Engineer: The target is a universal stress protein from a Zetaproteobacteria bacterium: MWSATRPARCSPSVRRDSSAACKKAPALVRRKHRVRPRGAGGGEMKRSAKPKAFAGYRRILWPTDLSRLARVALPHALQLAAGRQGELVIVHVLPTVAAYLAPEIAGLPWAQIDRANWVIGKRKLDRMTKAIKAAYPELQVHNVVAKGVVAEEVLRVARRLRCGLIVLATHGRTGLKHVLMGSVAENVVRRAPCPVLIVRPRGYKSRG

The starting binder is a nanobody: EVQLVESGGGLVQAGGSLRLSCVASGIDISDHLLAWYRQPPGNERDWVATILEEVTFYADSVKGRFTVSRDNAKNTLYLQMNSLEPEDTATYYCWDYQEQIWGQGTLVTVSS

In silico complex, binder last:
């Protein structure tokens, strides 16, 4: 195992009283909680039956191959994660390199190349994370570098970290314009353990 | 089309130096895994050097004498060959892992 595939260790999720935290009203708490206000007003009892607004996402996963096309999803992920208790997790997956693809390439020092690829990827991801933290100082941001089949690792990270939303672009590094959705995005949408927000890169909507 | 074109080969005396270039067109190679291989006359193609971003790797036979580098602005891979020996005589090829393509090669002949 040449790359660190350990899942990121997040602090125990604050189960926090998601509601009390959901922008609980100002100084006092309360809004809703106290609202069983007097029981005497039993008319508000029906409120528990009406549809409730979604309280926001607690942990948002942004998979990126570090390409420009993948970055089109980042502003959306940032916007959605900018709540008081929001967290952005950035995952970068290093594809597994198969040393047996062809005889003429079998002599390469693949173990060393894999380690270098991991170090380079981690450094790039750390730099990006640092820049995001500087731009959004109140946002909780961390990153994960994984190695393997890209869609599988994205899904594995989403499950292990209990992410509430995956935000990704329809295309990444290859940018194949004749394909409506890249293979990674398609697999993630089909199998995700949580909602997925797909962002289309500009230029893939034009008839070209 | 996507292609790699090597140049800079030629005849050089033992102990001399030569710089090979591999110009890529149709692709941006700045984050690609790129390599130099060489094929001595009558022999199989052997690995020489690899570059991935800023990290380089060398075959033992050339370490310390050869330097691989890349100029992203020119989309070009280089191989600086110093202290050349007759056994360095070969056709030199560049290779792009992501595209799985080879250049056509450039011949280096080192005479004693």
């Amino acid at each position: 195992m040449w790359s660190a595939t350990r899942p990121a260790r997040c602090s125990p999720s604050v189960r926090r009283d998601s509601s009390a935290a959901c922008k609980k009203a100002p100084a006092l708490v309360r809004r809703k909680h106290r609202v069983r206000p007097r029981g005497a007003g039993g008319g508000e009892m029906k409120r528990s039956a009406k549809p409730k607004a979604f309280a926001g996402y607690r942990r948002i996963l942004w998979p990126t191959d570090l390409s420009r096309l993948a970055r089109v999803a980042l502003p959306h992920a940032l916007q959605l994660a900018a709540g008081r208790q929001g967290e952005l997790v950035i995952v970068h997956v290093l594809p597994t390199v198969a040393a047996y693809l062809a005889p003429e390439i079998a002599g390469l020092p693949w173990a060393q190349i894999d380690r270098a690829n991991w170090v380079i990827g981690k450094r790039k991801l750390d730099r990006m994370t640092k820049a995001i933290k500087a731009a959004y100082p109140e946002l909780q941001v961390h990153n994960v570098v994984a190695k393997g089949v890209v869609a599988e690792e994205v899904l594995r990270v989403a499950r292990r970290l209990r992410c509430g939303l995956i935000v990704l672009a329809t295309h990444g590094r290859t940018g194949l314009k004749h394909v409506l959705m890249g293979s990674v995005a398609e697999n993630v949408v089909r199998r995700a353990p949580c909602p997925v927000l797909i962002v289309r890169p500009r230029g893939y909507k034009s008839r070209g | 089309e996507v292609q790699l074109v090597e140049s800079g080969g030629g005849l050089v005396q033992a102990g001399g130096s030569l710089r090979l270039s591999c110009v890529a067109s149709g692709i941006d190679i700045s984050d690609h895994l790129l390599a130099w291989y060489r094929q001595p006359p009558g022999n199989e193609r052997d690995w020489v050097a690899t570059i991935l971003e800023e990290v380089t790797f060398y075959a033992d036979s050339v370490k310390g004498r050869f330097t691989v580098s890349r100029d992203n602005a020119k989309n070009t891979l280089y191989l600086q060959m110093n202290s050349l020996e007759p056994e360095d005589t070969a056709t030199y090829y560049c290779w792009d892992y992501q595209e799985q393509i080879w250049g056509q090669g450039t011949l280096v002949t080192v005479s004693s």

How does it sit?

Analyst: All structures and binding effects here are computed predictions, not laboratory measurements. Numbering is sequential along each chain, without an antibody scheme.

The binder's Tyr37, Trp47, Trp95 and Trp102 cover the target loop from Glu104 to Pro109. Its Leu33, Leu52, Val55, Phe57 and Tyr97 line the adjoining helix. Binder Asp31, Glu53 and Glu54 form salt bridges with target Arg173, Lys124 and Arg123, respectively.

Engineer: The first trial changes binder Leu33 to Phe, Phe57 to Tyr and Tyr97 to Phe. The original residues touch target Pro109, Trp110, Gln112 and Ile113. Does the binder stick better?

Analyst: No, predicted binding is far worse, and no reliable pose emerges. Extra bulk at 33 or 57 may crowd the helix, but the mutations cannot be separated. The start remains the baseline.

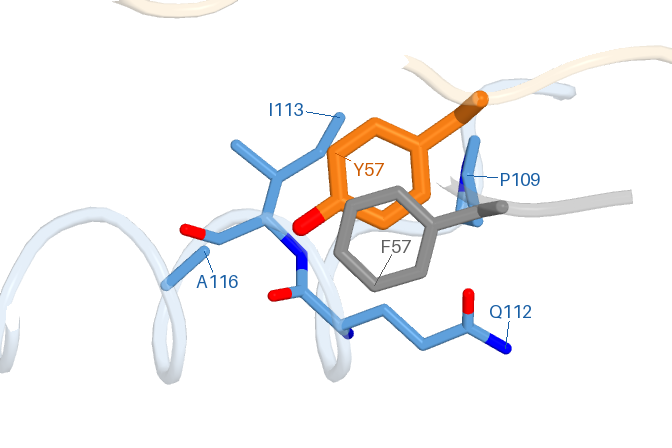
Phe57 to Tyr, with the old side chain gray, the new one orange, and target Pro109, Gln112, Ile113 and Ala116 blue. Here and below, any dashes link polar atoms that lie close in one sampled model; the text goes by what most predictions agree on, which may be fewer bonds.

Engineer: Next come Asp31 to Glu, Gln98 to Glu and Glu99 to Met. Only Asp31 has a steady partner, target Arg173. Does the binder attach better?

Analyst: Yes, it is predicted to attach better, and this becomes the baseline. Glu31 touches target Ser67 and hydrogen-bonds to the Arg68 backbone, while its own backbone bonds to Arg173. Glu98 takes over the Arg173 salt bridge, Met99 meets target Thr174 and Leu176, and binder Asp28 pairs with Arg68. The broader coverage probably helps, though no single mutation earns the credit.

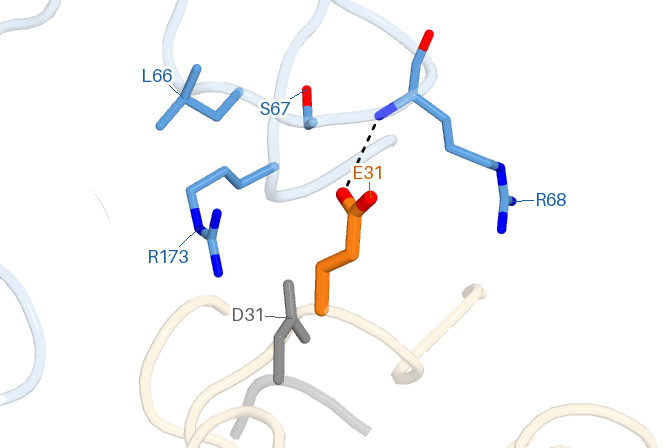
Asp31 to Glu beside target Ser67, Arg68 and Arg173.

Engineer: Binder Glu53 touches target Ile120 and Lys124. Could Glu53 to Phe, with Phe57 to Tyr and Tyr97 to Phe along the same helix, cost some grip?

Analyst: Yes, the modelled grip loosens sharply, with no dependable placement. The two mutations shared with the first trial are suspects, although removing a salt-bridging acid could also matter.

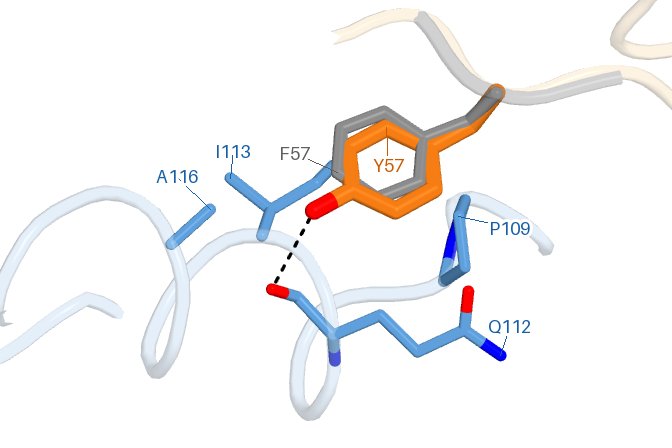
Phe57 to Tyr near target Pro109, Gln112 and Ile113.

Engineer: Binder Leu52 rests on target Asn117 and Ile120. Rank Leu52 to Met against the baseline: which binds more strongly?

Analyst: Neither; the predictions look equivalent, so Leu52 stays. Methionine keeps Asn117 and trades Ile120 for target Ala116, apparently an even exchange of nonpolar contact.

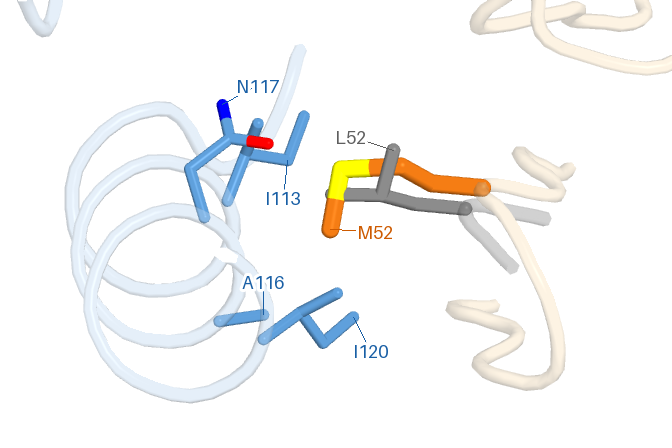
Leu52 to Met beside target Ala116, Asn117 and Ile120.

Engineer: Now take Leu52 to Ser at that site, plus Tyr97 to Lys, where tyrosine lies against target Trp110. Stronger or weaker?

Analyst: Stronger in the prediction, and both carry forward. Ser52 only grazes target Asn117, while Lys97 keeps the Trp110 contact, plausibly because lysine's long chain and positive charge suit an aromatic ring. Binder Ile27 gains target Leu176 and binder His32 bonds to the target's Thr174 backbone, although Glu98 loses its salt bridge. Either mutation could drive the gain.

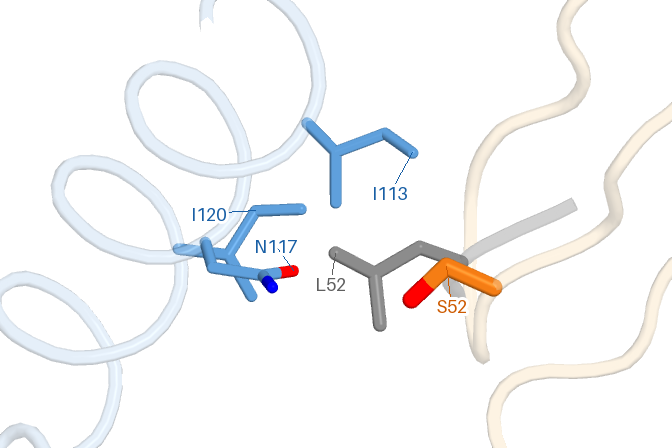
Leu52 to Ser with target Ile113, Asn117 and Ile120.

Engineer: Binder Phe57 covers target Pro109, Gln112 and Ile113. Is Phe57 to Leu beneficial, detrimental or neutral?

Analyst: Beneficial, as computed, making this the baseline. Leucine keeps Pro109 and Gln112 but gives up Ile113, and binder Val55 settles against target Ala116. A smaller hydrophobic side chain may let its neighbours seat better.

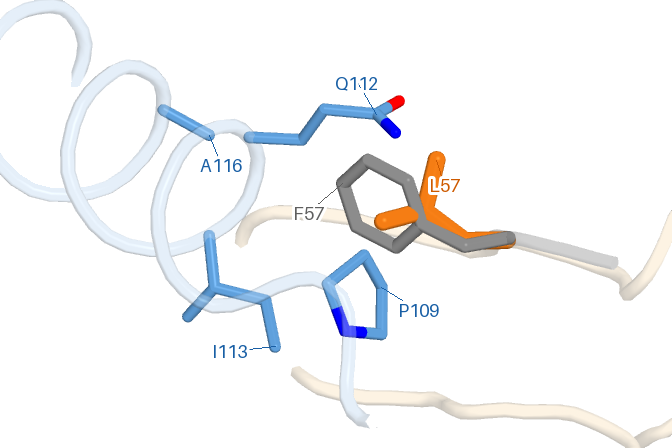
Phe57 to Leu among target Pro109, Gln112, Ile113 and Ala116.

Engineer: Binder Glu31 contacts target Ser67, Arg68 and Arg173. Does Glu31 to Asp alone make the binder stick better?

Analyst: No, predicted binding is much worse. Aspartate loses Arg68, binder His32 loses target Thr174, and binder Glu53 loses a salt bridge it has by now formed with Arg173. The charge is unchanged, so the shorter reach is the likely cause.

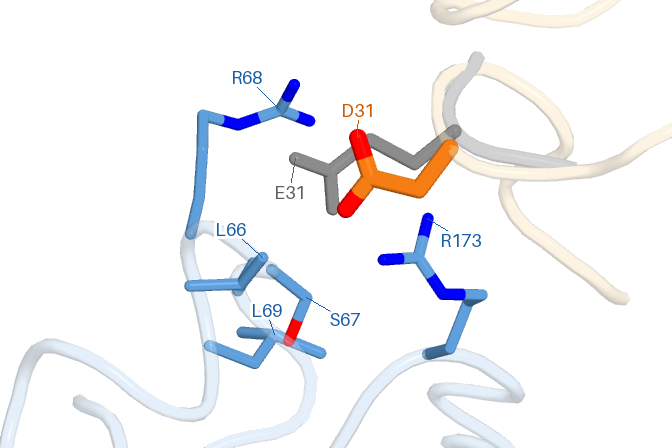
Glu31 to Asp beside target Ser67, Arg68 and Arg173.

Engineer: Consider Gly26 to Lys, Leu33 to Ile and Leu57 to Ile. Gly26 has no steady partner, Leu33 touches target Ile113, and Leu57 touches target Pro109 and Gln112. Is attachment better?

Analyst: No, it is expected to attach far less well. Lys26 finds no partner, Ile33 only brushes the helix, and Ile57 loses Pro109. Binder Tyr37 also lets go of target Ile105. Isoleucine's branching near the backbone may fit poorly, though no mutation is isolated.

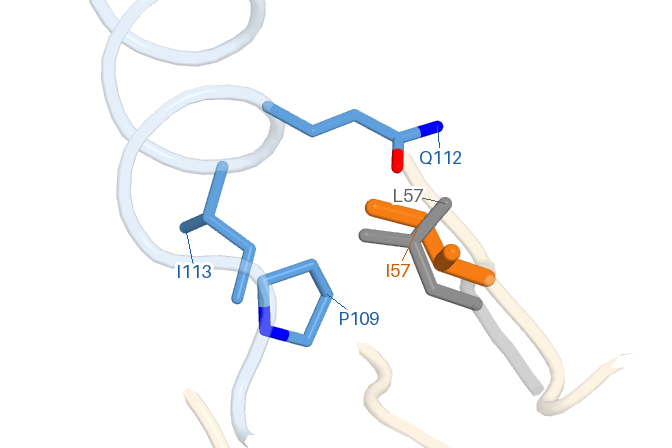
Leu57 to Ile near target Pro109, Gln112 and Ile113.

Engineer: Could Glu31 to Asp with Leu57 to Phe cost grip? Their current partners include target Arg68 and Pro109, respectively.

Analyst: Yes, the predicted grip loosens greatly. Phe57 regains target Ile113 and Asp31 keeps the Arg68 backbone bond, but binder Ile27 and His32 lose target Thr174. Added helix contacts apparently do not compensate.

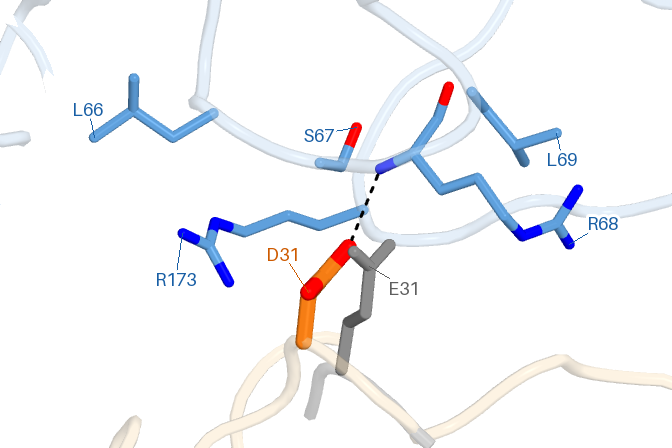
Glu31 to Asp with target Ser67, Arg68 and Arg173.

Engineer: Pair Glu31 to Asp, beside target Arg68, with Met99 to Glu, where methionine touches target Leu176. Which binds more strongly, variant or baseline?

Analyst: The baseline, by a wide computed margin. Glu99 touches target Thr174 and Leu176 and bonds to the Gly175 backbone, yet binder Ile27 and His32 again lose Thr174. Asp31 could account for the drop by itself, so Glu99's effect is unclear.

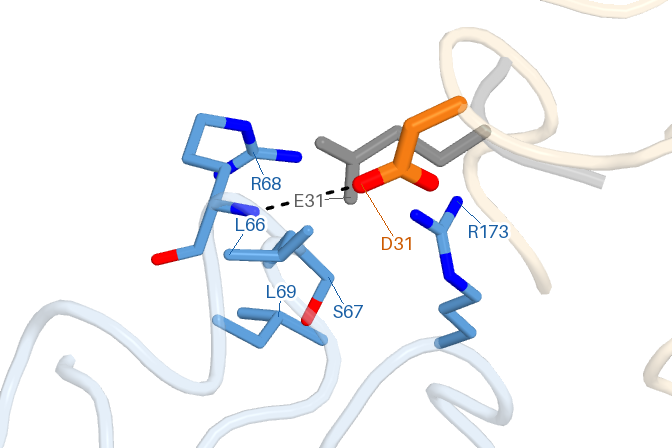
Glu31 to Asp near target Leu66, Ser67, Arg68 and Arg173.

Engineer: Leu57 to Glu changes the binder's contact with target Pro109 and Gln112. Stronger or weaker?

Analyst: Much weaker, as modelled. Glu57 keeps only Pro109, and binder Val55 leaves target Ala116. A carboxylate probably pays too much to shed water on this largely nonpolar patch.

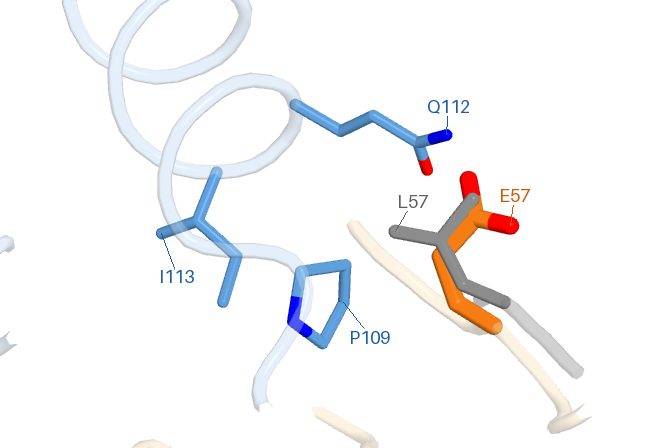
Leu57 to Glu beside target Pro109, Gln112 and Ile113.

Engineer: Binder Asp28 pairs with target Arg68, which binder Glu31 also holds. Which label fits Asp28 to Trp with Glu31 to Trp: beneficial, detrimental or neutral?

Analyst: Strongly detrimental in the prediction, with no trustworthy pose to inspect. Replacing both acids with bulky rings likely sacrifices charge pairing and crowds the site.

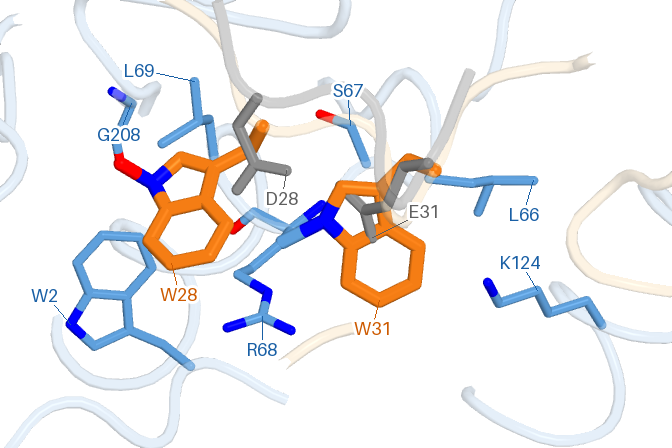
Asp28 to Trp and Glu31 to Trp, with target residues including Ser67, Arg68 and Leu69.

Engineer: Does Glu31 to Asp with Lys97 to Tyr improve sticking? Glu31 holds target Arg68, and Lys97 lies on target Trp110.

Analyst: No, computed binding is far worse. Asp31 forms a salt bridge with target Arg173, and Tyr97 keeps Trp110 while bonding to the target's Pro95 backbone. However, binder His32 again loses target Thr174, which may outweigh those gains.

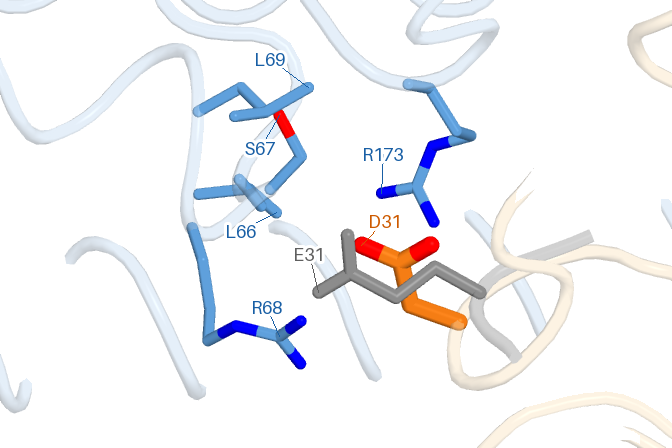
Glu31 to Asp alongside target Ser67, Arg68 and Arg173.

Engineer: Take His32 to Met, Val55 to Ile and Glu98 to Ser. His32 bonds to the target backbone at Arg173 and Thr174, Val55 touches target Ala116, and Glu98 touches Arg173. Does it attach better?

Analyst: No, predicted attachment is much poorer. Met32 scarcely reaches Arg173, Ser98 shifts to Thr174, and Ile55 adds target Ile120. Losing histidine's hydrogen bonds is a plausible cause, though it is not tested alone.

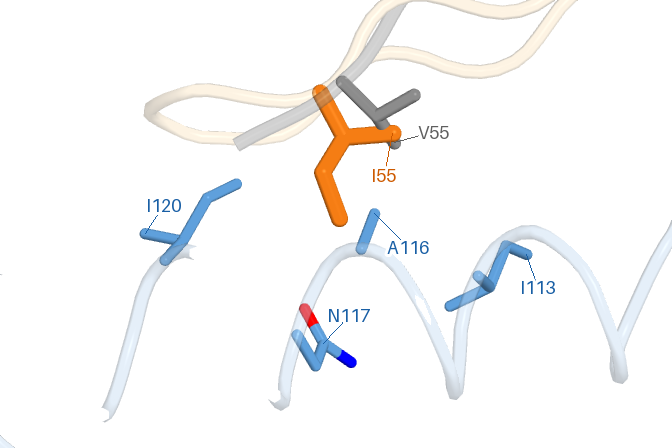
Val55 to Ile near target Ile113, Ala116 and Ile120.

Engineer: Binder Ala35 lightly brushes target Leu108, and binder Glu98 rests on target Arg173. Could Ala35 to Gly with Glu98 to Leu cost grip?

Analyst: Yes, the expected grip loosens severely, and no pose is reliable enough to explain it. Glycine might destabilize the binder's strand, while leucine removes a negative charge beside arginine.

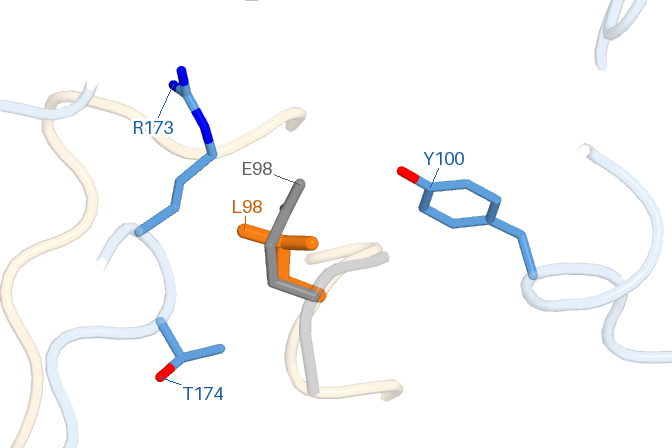
Glu98 to Leu with target Tyr100, Arg173 and Thr174.

Engineer: Which design is best overall?

Analyst: The one carrying Asp31 to Glu, Leu52 to Ser, Phe57 to Leu, Tyr97 to Lys, Gln98 to Glu and Glu99 to Met. It is predicted to bind far better than the start, with a confidently modelled interface.

Its sequence is: EVQLVESGGGLVQAGGSLRLSCVASGIDISEHLLAWYRQPPGNERDWVATISEEVTLYADSVKGRFTVSRDNAKNTLYLQMNSLEPEDTATYYCWDKEMQIWGQGTLVTVSS

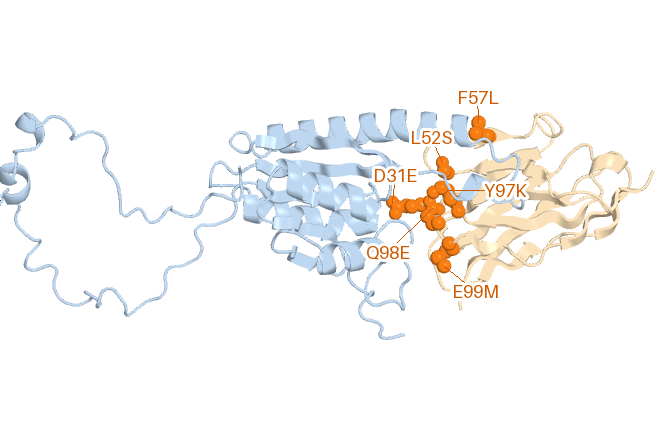
The final complex, with the target pale blue, the binder pale orange, and side chains that differ from the start as orange spheres.

Engineer: What does this target want from a binder?

Analyst: The predictions favor aromatic binder residues, Tyr37, Trp47 and Trp95, over the target loop around Ile105 and Leu108, although no trial varies them. Along the target helix, they favor modest hydrophobic side chains at binder positions 33, 55 and 57. The evidence is clearest at 57, where leucine beats both phenylalanine and glutamate. Ser52 and Lys97 are supported as a pair.

Around target Arg68 and the Arg173 to Leu176 loop, they favor glutamate's reach at binder position 31 and backbone hydrogen bonds from His32. Acids at 28 and 98 and nonpolar Ile27 and Met99 complete that patch, with less direct support.

They argue against shortening Glu31, placing an acid at 57, or swapping the acids near target Arg68 for bulky rings. Extra contacts elsewhere do not rescue any variant in which binder His32 loses its hold on target Thr174.